The target is a Nif11 domain-containing protein from Nostocales: MQRKFFISVEKKKELFHTELIKCGVNYQKAAQVAQILALEKPDELLTEKEIELTKEVCQEWLTHHKRLTSIFRDY

The starting design is a 73-residue minibinder: NEEEAEAEDALLGEEEQVRRFVRIVAVINANPRDPRVRASLPSVERRLRKAVRRFGSVSIQIQLAAVRLIAAQ

Here is the predicted structure of the unmutated complex.
């Protein structure tokens, strides 16, 4: 293993994509955002469209998890 | 109190950490311009980064991205 455990960008993208789809995010939006997250681009390098898409997708993810939390009474 | 919050984070397992952060980040997302929310962003971001290193959780990385983008607004 190279100096530390190494996960390829493609593998990271798969993990993010799977998590987003599981929460009900649109397949194509999830793929685009998973790529953004996997590449770990500095925020300064994201286009405005990429920023808005990522915010939208993260908000959808948060909404999904808020519902699960309410069902389980938060604890 | 940041030291107390970090000590509490260290006691939590992955699932509970994810749920606790979801509540915090949901408040941030709903009130992105509130001055108290804005003041908390560096601390919340640091706590999320620490959790990413500890667990490698995809869920926490998504939340970190959300907080970073809100902080940049």
């Amino acid at each position: 293993m190279q100096r530390k455990f190494f996960i390829s960008v493609e593998k990271k993208k798969e993990l993010f994509h799977t998590e987003l789809i599981k929460c009900g995010v649109n397949y194509q939006k999830a793929a685009q955002v998973a790529q953004i997250l996997a590449l770990e681009k500095p925020d300064e390098l994201l286009t405005e469209k990429e920023i808005e898409l990522t915010k939208e997708v993260c908000q959808e993810w948060l909404t999904h998890h808020k519902r699960l939390t309410s069902i389980f009474r938060d604890y | 109190n940041e030291e107390e919050a970090e000590a509490e984070d260290a006691l939590l397992g992955e699932e509970e950490q994810v749920r606790r952060f979801v509540r915090i980040v949901a408040v941030i997302n709903a009130n992105p311009r509130d001055p108290r929310v804005r003041a908390s962003l560096p601390s919340v971001e640091r706590r999320l980064r620490k959790a990413v290193r500890r667990f490698g959780s995809v869920s926490i990385q998504i939340q970190l991205a959300a907080v970073r983008l809100i902080a940049a607004q």

The site is mostly helical. The binder's helix 4 lies against target residues including Phe16, Leu20, Cys58 and Trp61, and reaches a loop bearing Lys41 and Asp43. Its helix 2 meets the target's Trp61, Leu62, His65, Lys66 and Thr69. All structures and changes in binding described here are computed, and none has been checked by measurement.

Problem. The starting design is our first incumbent, the best so far. What does the mutation A65R do in helix 4?

Solution. Predicted affinity is much higher, and A65R is kept. Binder Ala65 only grazes target Leu37. Arginine packs against that leucine, hydrogen-bonds to the target's Lys41 backbone and takes over the salt bridge to target Asp43 from binder Arg68. Its long stem and charged tip seem to suit a nonpolar patch beside a polar loop.

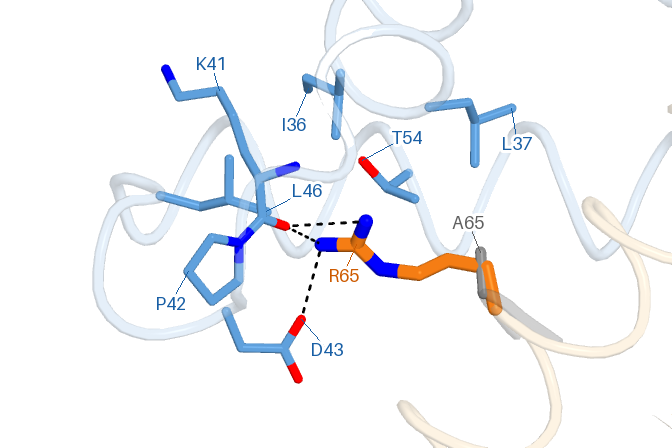
A65R near target Leu37, Lys41 and Asp43, with the old side chain gray, the new orange and target residues blue. Throughout, dashed lines are the polar contacts of just the one model drawn; the description keeps to bonds found in a majority of the models.

Problem. How does A26S, in helix 2, fare?

Solution. Predicted binding is improved, so Ser26 joins the incumbent. Alanine and serine both rest against target Lys66, and the contacts do not explain the hydroxyl's advantage.

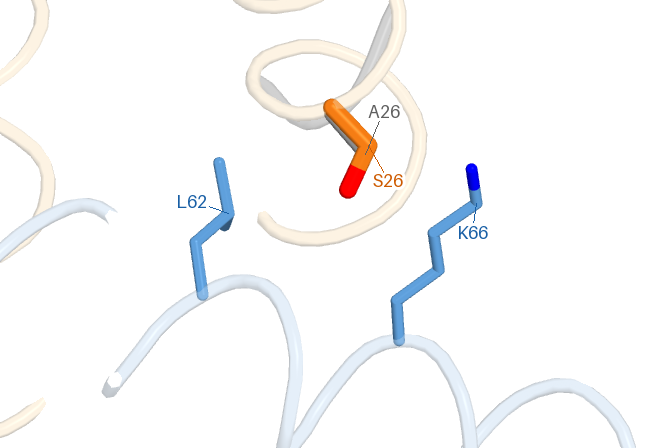
A26S beside target Leu62 and Lys66.

Problem. What follows from R19Y/N29L/S59I, across helices 2 and 4?

Solution. The combination is computed to be strongly unfavorable and is dropped. In the incumbent, Arg19 touches target Thr69 and Phe72, Asn29 touches target Leu62, and Ser59 touches target Trp61. All three become more hydrophobic, but the variant cannot be placed reliably on the target, and no single mutation can be blamed.

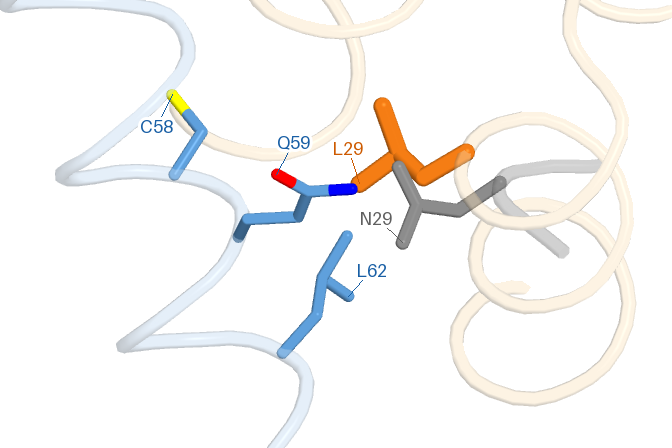
N29L near target Cys58, Gln59 and Leu62.

Problem. What happens with I62K, in helix 4?

Solution. Predicted binding is sharply reduced, and the incumbent stands. Binder Ile62 sits among target Phe16, Cys58 and Trp61, whereas the lysine variant has no dependable bound arrangement. Burying a charge among those nonpolar side chains is probably costly.

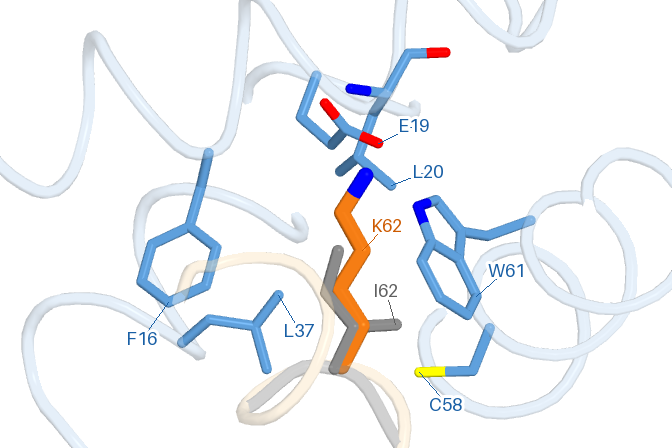
I62K, overlaid on the earlier design's pose, with target Phe16, Cys58 and Trp61.

Problem. Where does S59N, also in helix 4, leave us?

Solution. Predicted binding is essentially unchanged, and Ser59 stays. Serine touches target Trp61; asparagine keeps that contact and also reaches target Glu19, without evident benefit. Either small polar residue appears acceptable.

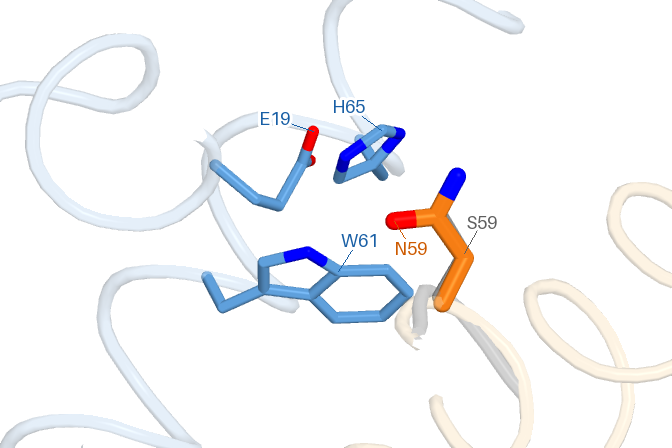
S59N beside target Glu19, Trp61 and His65.

Problem. How does R65W, in helix 4, compare with the incumbent?

Solution. Predicted affinity is far lower, so Arg65 remains. Tryptophan packs against target Ile36, Leu37, Leu46 and Thr54, but gives up arginine's bonds to the target's Lys41 backbone and Asp43. Binder Arg68 resumes the salt bridge, while binder Arg19 loses target Thr69. Broader packing and a substitute bridge apparently cannot replace arginine's hold on the loop.

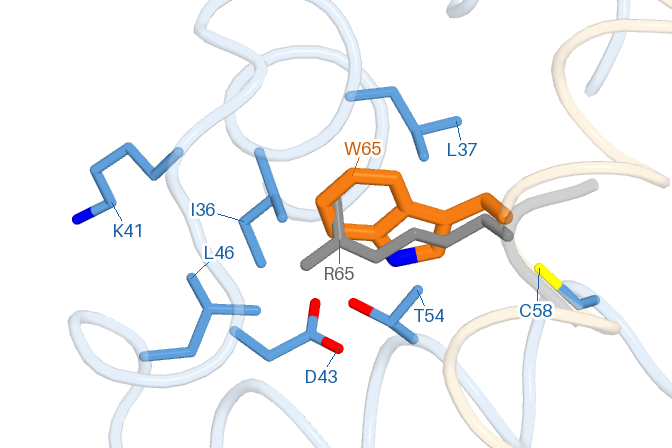
R65W among target Ile36, Leu37, Asp43, Leu46 and Thr54.

Problem. This round brings Q17L/Q63M/A66L, in helices 2 and 4. What is the effect?

Solution. The set is expected to help, and all three mutations are carried forward. Binder Ala66 only brushes target Cys58, while leucine lies against target Cys58, Gln59 and Leu62. Binder Met63 touches target Trp61 as glutamine does, and position 17 has no lasting contact either way. Fuller nonpolar packing at 66 is a plausible cause, though this round does not isolate it.

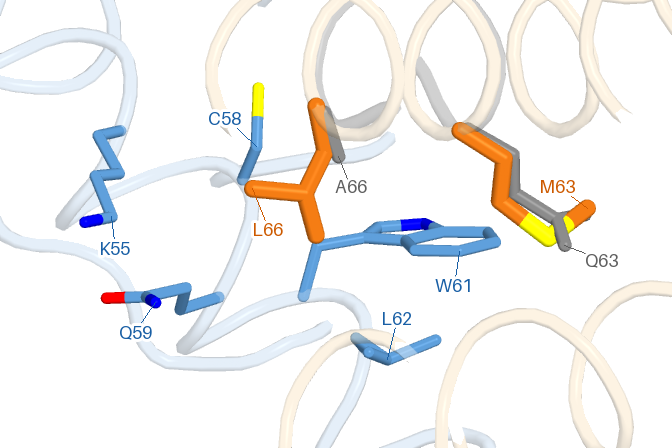
A66L and Q63M with target Cys58, Gln59, Trp61 and Leu62.

Problem. What comes of V58A/R65V/L66I, all in helix 4?

Solution. Predicted binding is greatly reduced, and the set is discarded. Binder Ala58 loses target Leu15, and binder Ile66 loses target Gln59. Binder Val65 retains target Leu37 but neither bond to the loop. New bonds from binder Ser59 to target Glu19 and binder Arg68 to target Asp43 seem insufficient compensation. Losing Arg65 probably contributes.

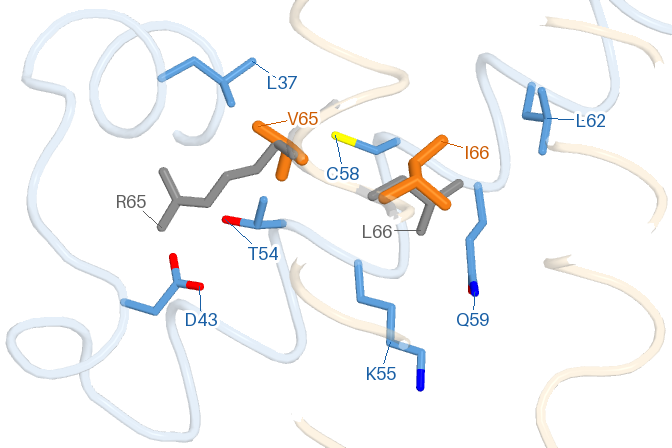
R65V and L66I near target Leu37, Asp43, Cys58 and Gln59.

Problem. And M63W/R65N/A72R, along the same helix?

Solution. These are expected to hurt considerably, so the incumbent holds. Binder Trp63 extends from target Trp61 to Leu62 and His65, although binder Ser59 loses its contact with that tryptophan. Binder Arg72 meets target Asp43 more fully than alanine does, and binder Arg68 bridges to it again. Binder Asn65, short and neutral, keeps only target Leu37, again suggesting that the loop needs arginine's reach and charge from this position.

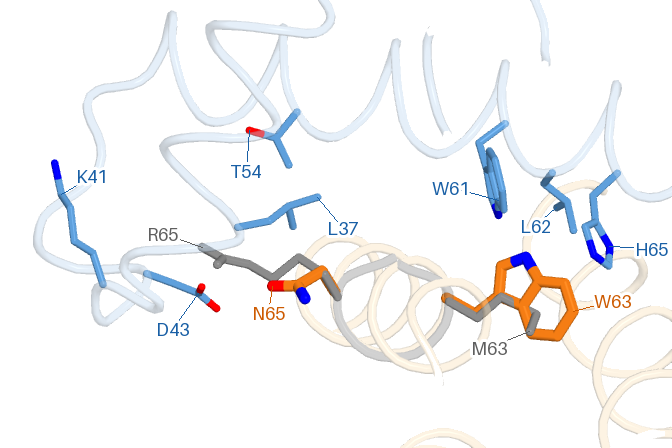
R65N and M63W with target Leu37, Asp43, Trp61 and His65.

Problem. How does S26R/V58Y/I62M, in helices 2 and 4, turn out?

Solution. Predicted affinity is lower, and none is kept. Binder Arg26 trades target Lys66 for hydrogen bonds to the backbone of target Leu62 and His65. Binder Tyr58 loses target Glu19, while binder Met62 leaves target Cys58 and adds Glu19, Leu20 and Leu37. The whole binder shifts, perhaps to accommodate the longer side chains, which makes the individual effects hard to separate.

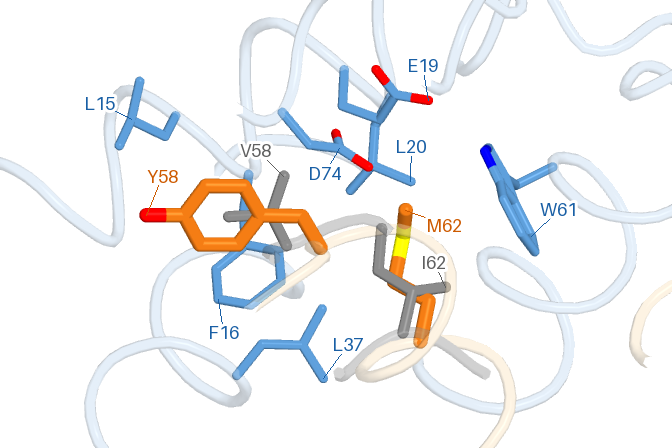
I62M and V58Y among target Leu15, Phe16, Glu19 and Trp61.

Problem. What should we expect of I62N, in helix 4?

Solution. It is computed to be unfavorable, and Ile62 stays. Asparagine retains target Phe16 and Trp61 but loses Cys58. Although similar to isoleucine in size, it brings a polar amide that is probably poorly satisfied in these nonpolar surroundings.

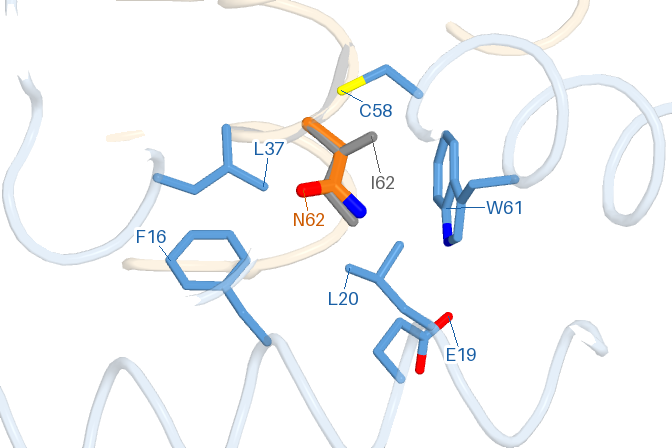
I62N beside target Phe16, Cys58 and Trp61.

Problem. Back in helix 2, what does S26W do?

Solution. Predicted affinity is about the same, so the incumbent keeps Ser26. Tryptophan adds target Leu62 and Thr63 to the existing Lys66 contact. There seems to be room for a large ring here, but little reward for it.

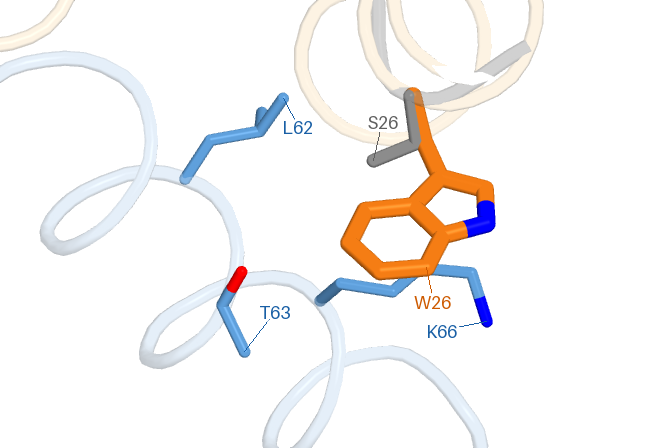
S26W with target Leu62, Thr63 and Lys66.

Problem. What is the verdict on R53Y/I62F/L66V, in helices 3 and 4?

Solution. Predicted binding is heavily reduced, and the variant is set aside. Binder position 53 has no persistent contact before or after. Binder Phe62 leaves target Phe16 and reaches Leu20, Val33, Leu37 and Val57, while binder Val66 retains only target Cys58. Helix 2 also changes partners: Ser26 loses target Lys66, Asn29 exchanges target Gln59 and Leu62 for the Lys55 backbone, and Arg23 approaches the like-charged target Arg73. More bulk at 62 with less at 66 may disturb how both helices sit.

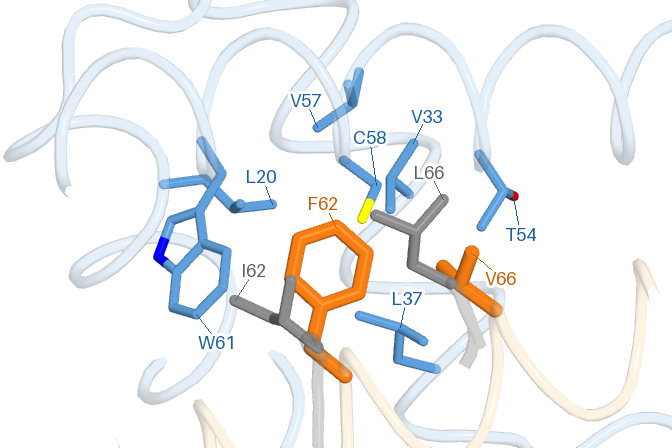
I62F and L66V among target Leu20, Val33, Val57, Cys58 and Trp61.

Problem. How about I62V, in helix 4?

Solution. Predicted binding is effectively unchanged, and Ile62 is retained. Valine touches the same target residues, Phe16, Cys58 and Trp61. Both side chains are nonpolar and branch close to the backbone, which likely lets one stand in for the other.

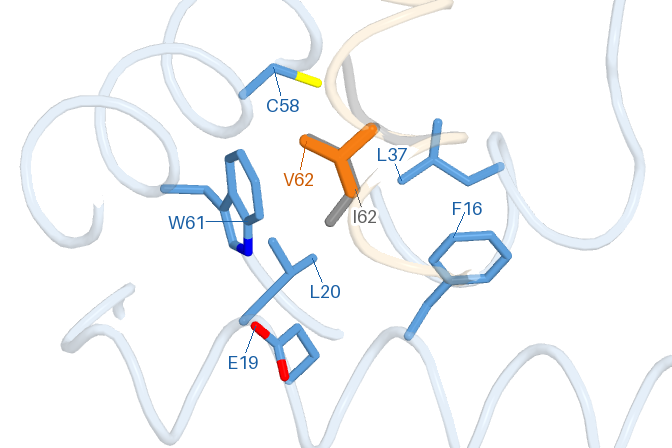
I62V near target Phe16, Cys58 and Trp61.

Problem. One helical turn along, what results from L66R?

Solution. This mutation is computed to be highly unfavorable, so Leu66 remains. Arginine keeps target Cys58 and Gln59 but swaps Leu62 for Lys55. Abandoning a hydrophobic partner while bringing positive charge near a lysine may account for the drop.

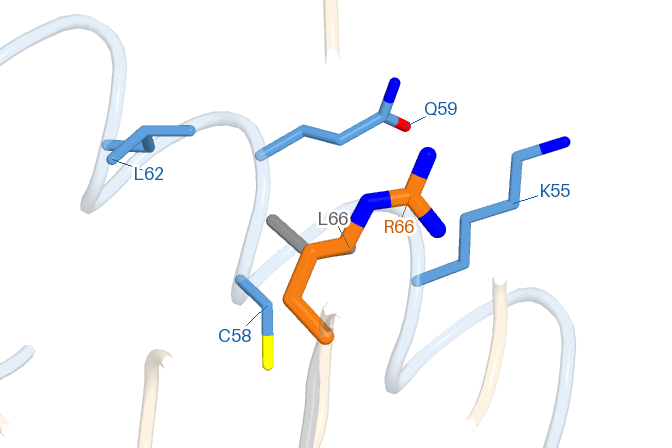
L66R with target Lys55, Cys58, Gln59 and Leu62.

Problem. What does V58P do in helix 4?

Solution. Predicted affinity is roughly level, and Val58 stays. Proline keeps target Phe16 and Glu19 while losing Leu15, so that contact appears dispensable. Proline often disrupts helices, but may be tolerated this early in one.

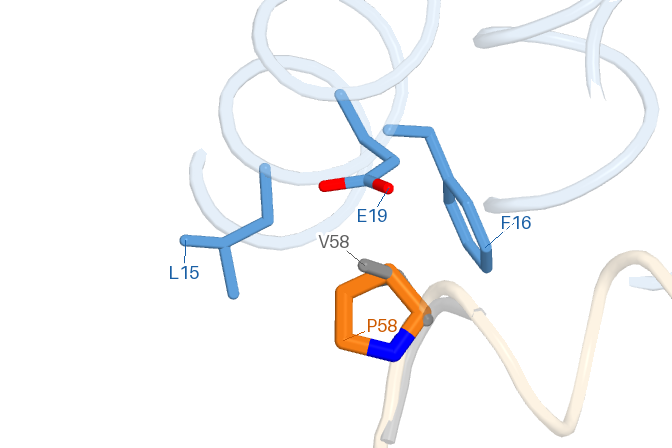
V58P beside target Leu15, Phe16 and Glu19.

The best design of the series carries Q17L/A26S/Q63M/A65R/A66L and has a confidently modelled interface, with predicted affinity far higher than the start's: NEEEAEAEDALLGEEELVRRFVRIVSVINANPRDPRVRASLPSVERRLRKAVRRFGSVSIQIMLRLVRLIAAQ

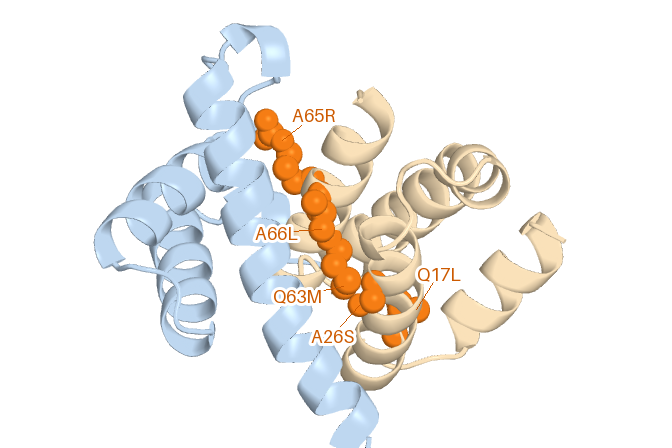
The final complex, with the target pale blue, the binder pale orange and side chains that differ from the start as orange spheres.

What, then, does this target want? The predictions most clearly favor arginine at binder position 65, where it lies along target Leu37 and bonds to the Lys41 backbone and Asp43. At binder position 62 they favor compact, branched isoleucine or valine against target Phe16, Cys58 and Trp61. They also favor leucine at 66, against target Cys58, Gln59 and Leu62, though its gain over alanine comes together with binder Met63 and Leu17.

Around this core the predictions are more permissive. Binder position 26 prefers serine to alanine and accepts tryptophan, 58 takes valine or proline, and 59 takes serine or asparagine. They argue against replacing Arg65, placing lysine or asparagine at 62, or placing arginine at 66. Larger residues at 62 also deserve caution, although they appear only alongside other mutations. Overall, the predictions favor nonpolar side chains against the target's helical core and a long, positively charged one at its loop.